Designing a minibinder against the nitrate reductase delta subunit

The target was the nitrate reductase delta subunit from Carboxydothermus.

Target sequence: MEHNRVEIYRLLAYALSEPDLELYRWLKSDGAKAFGKFGVNLGKLPGFPELSRQYQDYFGLYAPRVSLIESVYRKWSSDPEVDPVMANSRGFLMSDHALHVAALYEKAGLIVPEDFSGMPDHLVLELEFMAMLVENNHPGQRDFLVDHLSFIERVVEKSREENIQGIYREIVEFLGRFYQEEKNLLLGKQG

Starting binder: ETERQKRWRKAVAESGGKPWEVFLEAADEYNLDPAAFRKPVERLREERKKGRSKLGVKLEEKPKE

Predicted complex (target, then binder):
């Protein structure tokens, strides 16, 4: 099947997760193959310590160059009117979008893991949730794309501004292309 | 800013400091039903064992399940 949307959402969610040794080994083998199936060449994989340093520098929780947290991109245009700009126990601010997606997880019977405490709007979680919507052919796919995944355009823009390199640049560029295909699929003829 | 986002902001302002309840109600517009995720839940458990999935499942975390 040439368009396996569930597989692509899961692929991107895992590939954008913080690397451990198992993810690193997967990228060298089955991960590279999975990306290759969709026409994506990740290029040369650095060693695990360097991959881990790149992840922390680009996407990590401490001063990332390209945040994967939706709230970072939402408040820039309408902050003066709204807040509950509330710091959680980790010091993260939770925008309206963060609270809304957390409520979606609650209604779906899903739990945000402790590693993502205070970050229900992390892109990895949102990609996993979208994969579940797609697998169930749930009509909320369209709303979720608009309400939440739309910040992907800002992530891609930021990755280019920061000129991130290597395997993560390839992953983010694929994320951007796939998001545009999803927009066309879910919004194009209706909107 | 979408019309839904405008409604969110207004509802939060009118909530008296209870934004969570606002968004629980807003989430109802998606018509999510945990039973509808049964196939993804089974797959999620297998992916979590492999460390490839981060979201947990509330309904399936009880010991006797």
């Amino acid at each position: 099947m040439e368009h396996n949307r569930v597989e692509i959402y899961r692929l991107l969610a895992y590939a954008l997760s913080e690397p451990d040794l198992e993810l690193y080994r997967w990228l060298k083998s089955d991960g590279a193959k999975a990306f290759g199936k969709f026409g994506v060449n990740l290029g040369k994989l650095p060693g695990f310590p360097e991959l881990s340093r790149q992840y922390q520098d680009y996407f990590g929780l401490y001063a990332p160059r390209v945040s994967l947290i939706e709230s970072v991109y939402r408040k820039w245009s309408s902050d003066p009117e709204v807040d509950p700009v509330m710091a959680n126990s980790r010091g993260f601010l939770m925008s309206d979008h963060a609270l809304h997606v957390a409520a979606l997880y609650e209604k779906a019977g899903l739990i945000v893991p402790e590693d993502f405490s205070g970050m229900p709007d992390h892109l990895v979680l949102e990609l996993e949730f979208m994969a579940m919507l797609v697998e169930n052919n749930h009509p909320g796919q369209r709303d979720f794309l608009v309400d939440h995944l739309s910040f992907i355009e800002r992530v891609v823009e930021k990755s280019r501004e920061e000129n991130i390199q290597g395997i993560y640049r390839e992953i983010v560029e694929f994320l951007g292309r796939f998001y545009q295909e999803e927009k066309n699929l879910l919004l194009g003829k209706q909107g | 800013e979408t019309e839904r986002q405008k409604r969110w902001r207004k509802a939060v302002a009118e909530s008296g400091g209870k934004p969570w309840e606002v968004f629980l109600e807003a989430a109802d517009e998606y018509n999510l039903d945990p039973a509808a995720f049964r196939k993804p839940v089974e797959r999620l458990r297998e992916e979590r064992k492999k460390g490839r999935s981060k979201l947990g499942v509330k309904l399936e975390e009880k010991p006797k399940e």

All structures and effects on binding described here are computed predictions, and none has been tested by experiment.

Round 1. Changing Tyr30 to Lys, in the binder's second helix, was predicted to destabilize the complex severely. The tyrosine had lain against target His100, Leu104, Gly140, Asp143 and Phe144, hydrogen bonding to the backbone of the last two and to Asp147. With lysine, the binder could not be placed with any confidence. A positive charge might seem a good match for the aspartates, but a flexible chain probably could not replace a ring that both filled the site and held a hydroxyl in position. The starting design remained the incumbent.

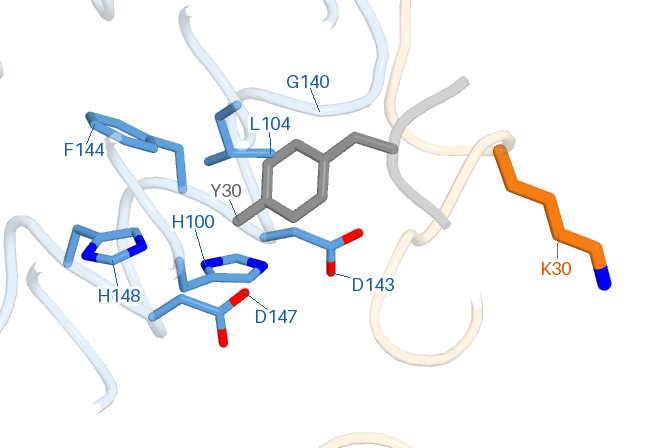
Binder Tyr30 to Lys, laid onto the earlier pose near target His100, Leu104, Asp143, Phe144 and Asp147, with the old side chain gray, the new one orange and target residues blue. These views use one predicted model apiece and draw its polar contacts as dashes; the discussion ignores those that don't recur across predictions.

Round 2. With Glu60 to Leu, in the binder's C-terminal loop, the modelled interaction got stronger. The glutamate had made no lasting contact, whereas the leucine rested on target Pro113 and formed a backbone-to-backbone hydrogen bond with target Ile111. That nonpolar stretch plausibly suited leucine better than a carboxylate. The pose also shifted, so the benefit may not have been purely local: binder Leu44 met target Arg10 and binder Arg48 paired with target Glu22, while binder Arg52 left target Tyr14. This design became the incumbent.

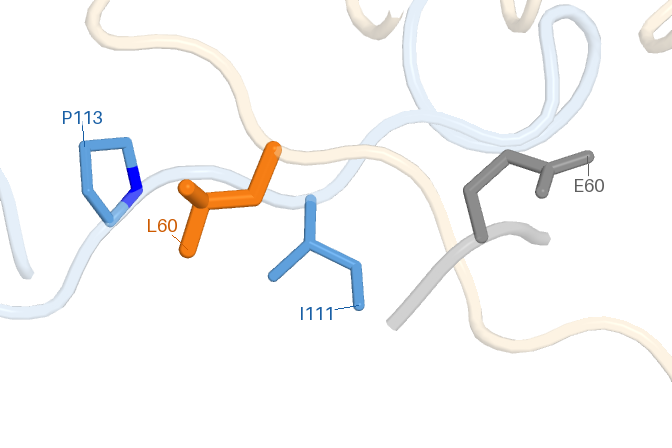
Binder Glu60 to Leu beside target Ile111 and Pro113, with the old binder laid onto the new pose.

Round 3. Pro63 to Val, further along that loop, gave what was expected to be a weaker binder. The proline had only grazed target Ile111, and the valine found no stable partner. Binder Leu60 also came off target Pro113, and binder Pro19 off target Leu99. Proline's restricted backbone may have helped hold the loop in place. The change was dropped.

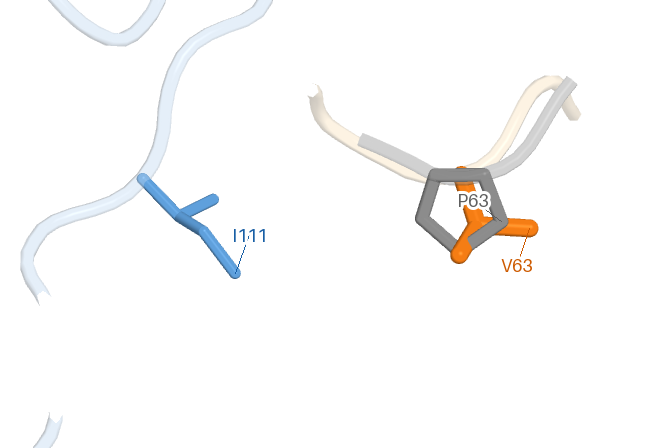
Binder Pro63 to Val near target Ile111.

Round 4. Pro40 to Leu, in the binder's third helix, was predicted to stabilize the complex. Proline had just skimmed target Met132, Glu135 and Asn136, and leucine packed properly against them. Binder Asp28 also settled against target Lys107, though the backbone of binder Ala36 lost its hydrogen bond to target Asn136. The longer nonpolar side chain probably covered the methionine better, and removing a proline may have favored the helix. Leu40 was carried forward.

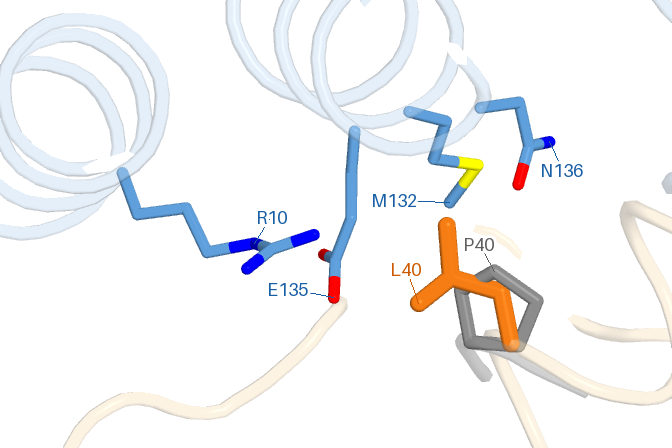
Binder Pro40 to Leu with target Arg10, Met132, Glu135 and Asn136.

Round 5. Glu42 to Leu, Leu59 to Pro, Leu60 to Phe and Glu61 to Phe were made together, and the modelled interaction became stronger. Position 42, in the third helix, stayed clear of the target, but the loop changed register. Leu59 had occupied a hydrophobic pocket formed by target Tyr105, Leu125, Phe129 and Met132, whereas Pro59 only brushed target Glu128. Phe61, replacing a glutamate that had hardly engaged, took over the pocket and also reached target Leu110 and Val112. Phe60 left leucine's site by target Ile111 and Pro113 for target Tyr14, Ser17, Phe116 and Val124. Both phenylalanines hydrogen bonded to target Glu128 through their backbones. Burying neighboring rings is an attractive explanation, although no change was isolated. All four entered the incumbent.

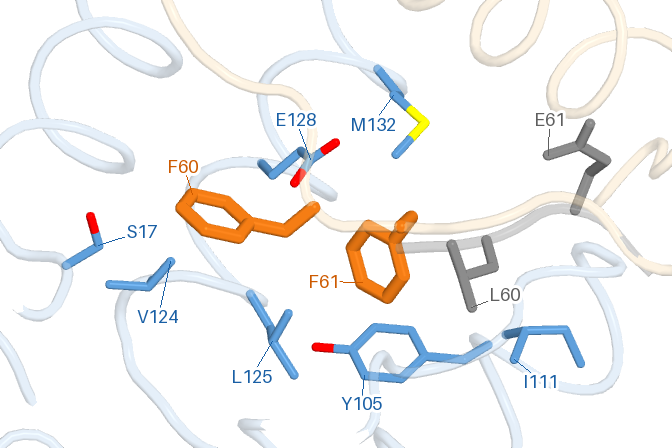
Binder Leu60 to Phe and Glu61 to Phe among target Ser17, Tyr105, Val124, Leu125, Glu128 and Met132, with the old binder laid onto the new pose.

Round 6. Replacing Phe37 with Met, in the third helix, was predicted to destabilize the complex. The ring had spanned target Ala108, Leu110, Phe129, Met132 and Leu133, and methionine kept only Ala108. Nearby, binder Leu32 lost target Leu104, and a new salt bridge between binder Glu47 and target Arg10 did not compensate. This patch seemed to need the breadth of a ring as well as a nonpolar side chain. Phe37 stayed.

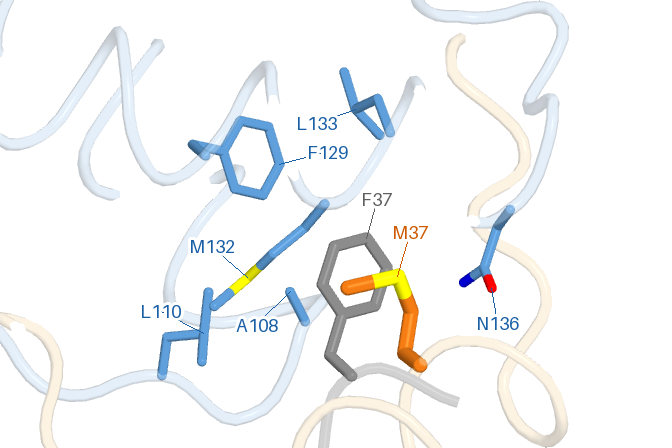
Binder Phe37 to Met against target Ala108, Leu110, Phe129, Met132 and Leu133.

Round 7. The combination of Val12 to Thr, Ala27 to Ser, Leu40 to Tyr and Arg48 to Glu was expected to be a weaker binder. In the first helix, position 12 traded a glancing contact with target Asp79 for one with target Asp96. Ser27, in the second helix, still sat on target Ala103 and Leu104, and Tyr40 still on target Met132 and Glu135. The clearest difference was in the third helix, where Arg48's salt bridge with target Glu22 gave way to a close approach of like charges. Repulsion probably contributed, as might a hydroxyl at the nonpolar site of position 27. None of these changes was kept.

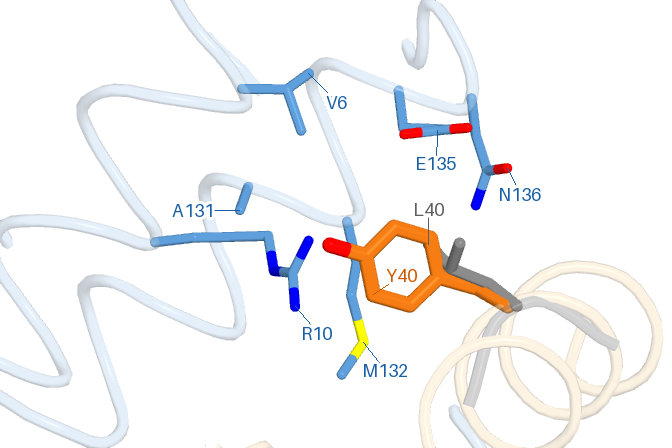
Binder Leu40 to Tyr near target Arg10, Met132, Glu135 and Asn136.

Round 8. When Pro19 to Trp, Trp20 to Leu, Leu32 to Thr and Lys62 to Leu were combined, the modelled interaction got much weaker. Trp19 stayed on target Leu99, and Leu62 kept the backbone pairing with target Ile111 while adding Pro113. However, Leu20 gave up tryptophan's hold on target Ala102, Ala103 and Glu106. In the loop after the second helix, Thr32 lost leucine's seat among target Leu104, Lys107, Ala108, Phe129 and His138, and the backbones of binder Tyr30 and Asn31 let go of that histidine. The smaller side chains at 20 and 32 were the likeliest causes, though their shares could not be separated. The incumbent stood.

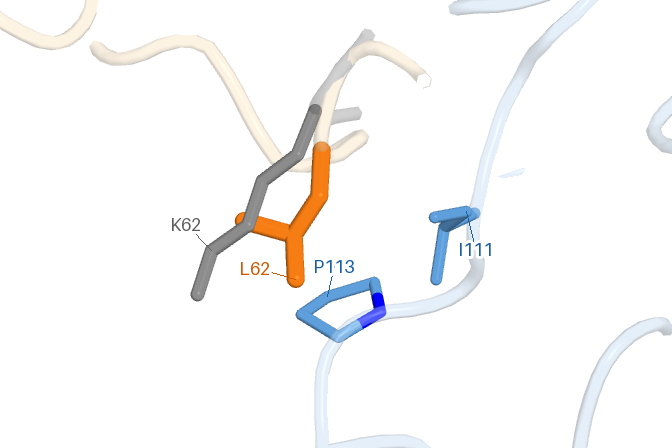
Binder Lys62 to Leu beside target Ile111 and Pro113.

Round 9. Phe23 to Ala, Tyr30 to Ile, Ala36 to Glu and Leu44 to Asp were together predicted to destabilize the complex. In the second helix, Phe23 had covered target Asp96, Leu99 and His100, but alanine reached only Leu99. Ile30 retained target Leu104 and a backbone hydrogen bond to target His138, losing the rest of tyrosine's packing and polar contacts. In the third helix, Glu36 stayed as marginal to target Asn136 as alanine had been, and Asp44 gained a salt bridge with target Arg10. The loss of both rings probably outweighed that new pair, and the set was discarded.

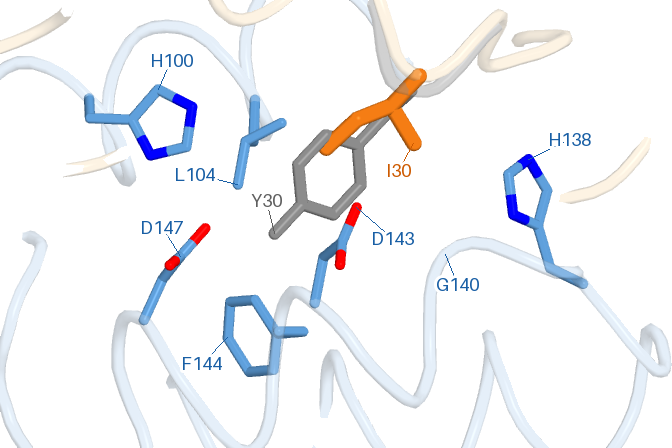
Binder Tyr30 to Ile among target His100, Leu104, His138, Asp143, Phe144 and Asp147.

Round 10. Pro34 to Gly, early in the third helix, left the predicted stability of the complex about the same. Proline had rested on target Ala108, while glycine lightly touched that residue and target Lys107. The proline's packing apparently mattered little, and the incumbent was retained.

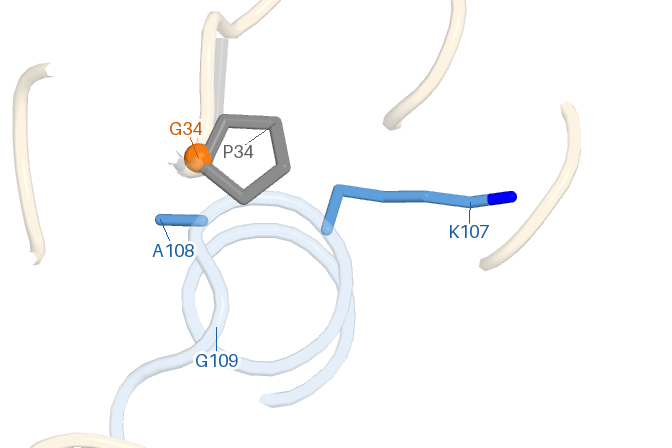
Binder Pro34 to Gly near target Lys107, Ala108 and Gly109.

Round 11. Phe23 to Arg produced what was expected to be a weaker binder. Arginine kept the ring's partners, target Asp96, Leu99 and His100, and even formed a salt bridge with the aspartate. However, Gln5 and Trp8 in the binder's first helix both stopped packing against target His97. A rigid ring may have supported that neighboring helix better, and an exposed salt bridge often returns little once the cost of shedding water is paid. Phe23 was kept.

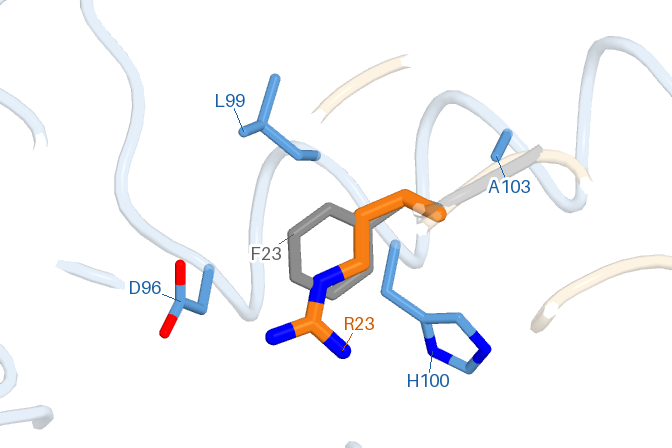
Binder Phe23 to Arg with target Asp96, Leu99, His100 and Ala103.

Round 12. After Ala13 to Leu, in the first helix, the modelled interaction was essentially unchanged. Neither side chain engaged the target consistently, so the added bulk presumably had nothing to bury itself against. A salt bridge appeared between binder Arg9 and target Asp96 without evident benefit. The change was not adopted.

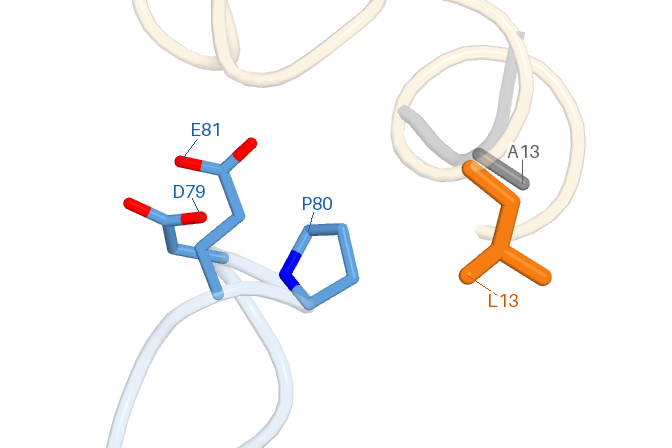
Binder Ala13 to Leu with target Asp79, Pro80 and Glu81.

Round 13. A variant carrying Phe23 to Leu, Tyr30 to Arg, Val57 to Ala and Phe60 to Gln was expected to be a far weaker binder. Leu23 preserved the ring's partners. Arg30, like isoleucine before it, held only target Leu104 and the backbone bond to target His138, forming no salt bridge with the nearby aspartates. In the C-terminal loop, Ala57 kept target Tyr14 but lost valine's contacts with target Arg10 and Trp26. Gln60 kept target Phe116 and the backbone bond to Glu128, but moved from target Tyr14, Ser17 and Val124 toward Pro113 and Leu125. Given round 1, losing Tyr30 probably mattered, and the thinner loop packing may have added to it. The incumbent was unchanged.

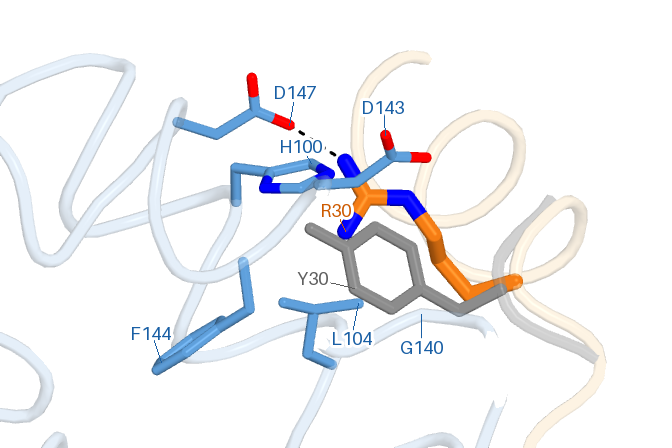
Binder Tyr30 to Arg among target His100, Leu104, Gly140, Asp143, Phe144 and Asp147.

Round 14. Gln5 to Arg, Val12 to Ile, Leu55 to Pro and Val57 to Leu made the modelled interaction much weaker. Gln5 had packed against and hydrogen bonded to target His97, whereas arginine merely grazed target Val146. Ile12 remained peripheral, near target Asp96, and Leu57 kept valine's partners. Leu55 had lain on target Glu7 with a backbone hydrogen bond to target Trp26, and proline lost both, only brushing target Asp30. Its ring may have forced an unsuitable bend in the loop. Positions 5 and 55 were the main suspects, though neither was tested alone, and nothing was carried forward.

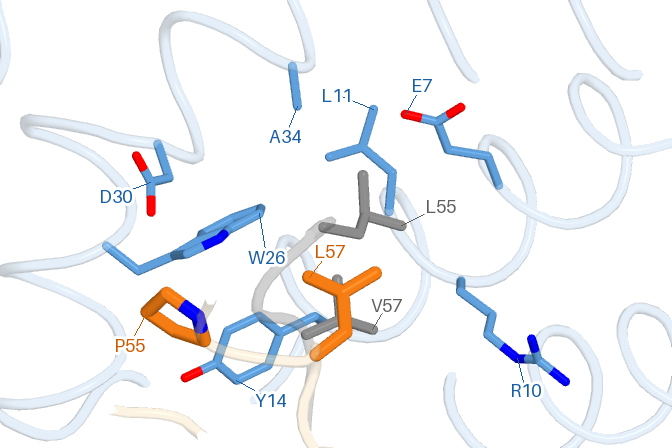
Binder Val57 to Leu and Leu55 to Pro near target Glu7, Arg10, Tyr14, Trp26 and Asp30.

Round 15. Arg4 to Gly, Ala27 to Asn, Leu32 to Val and Phe37 to Leu were jointly predicted to destabilize the complex greatly. Glycine removed the first helix's salt bridges to target Asp143 and Asp147. Asn27 lost alanine's fit against target Ala103 and Leu104, perhaps being too large and polar for it. Val32 kept only target His138, and Leu37 only target Leu110, echoing the losses at these positions in rounds 8 and 6. With every changed site giving something up, no single cause could be assigned. The variant was set aside.

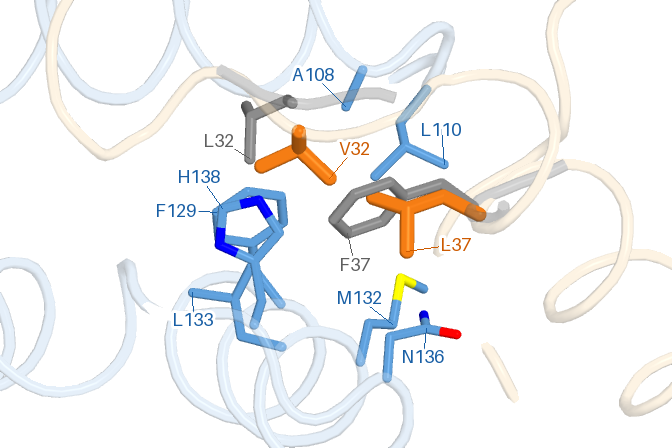
Binder Phe37 to Leu and Leu32 to Val near target Ala108, Leu110, Phe129, Met132, Leu133 and His138.

Round 16. Lys62 to Trp, in the C-terminal loop, made no appreciable difference to the modelled interaction. Tryptophan lost lysine's packing on target Ile111 but kept the backbone hydrogen bond to it, as leucine had in round 8. This position seemed to contribute mainly through its main chain. Lys62 remained.

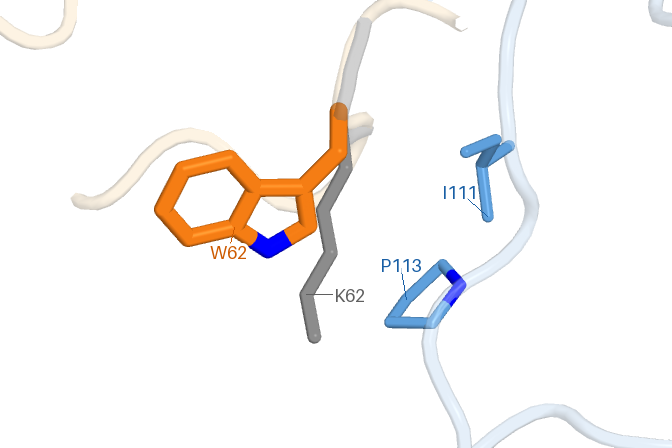
Binder Lys62 to Trp beside target Ile111 and Pro113.

The best design overall came from round 5 and differed from the start by Pro40 to Leu, Glu42 to Leu, Leu59 to Pro, Glu60 to Phe and Glu61 to Phe. Its interface was modelled with confidence, and it was expected to be a far stronger binder than the starting design.

Final binder: ETERQKRWRKAVAESGGKPWEVFLEAADEYNLDPAAFRKLVLRLREERKKGRSKLGVKPFFKPKE

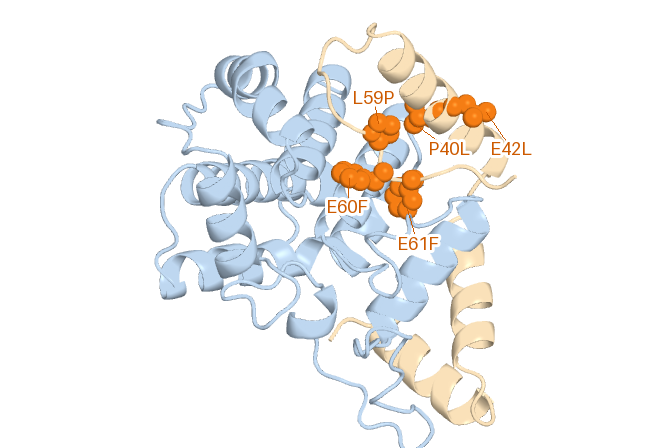
The whole final complex, with the target pale blue, the binder pale orange and side chains that differ from the start as orange spheres.

For this target, the predictions favored aromatic anchors in the binder's helices: Tyr30 for packing and hydrogen bonding around target Phe144 and Asp147, Phe37 on the patch around target Phe129 and Leu133, and Phe23 over target Leu99 and His100. Leucine suited position 40, against target Met132. Evidence from combined changes also supported large nonpolar side chains at binder positions 20 and 32 and a small one at 27. In the loop, it supported Phe60 by target Tyr14, Phe61 in the pocket by target Tyr105, and a backbone able to hydrogen bond to target Trp26, Glu128 and Ile111. Binder Arg4, Gln5 and Arg48 offered suitable polar partners at the edges, while positions 13, 34 and 62 tolerated the single changes tried.

The predictions argued against trading an anchoring ring for a flexible or charged chain, even when a salt bridge resulted, and against valine in place of binder Pro63. More tentatively, they disfavored shrinking the nonpolar anchors, putting proline at binder position 55, or placing an acid opposite target Glu22.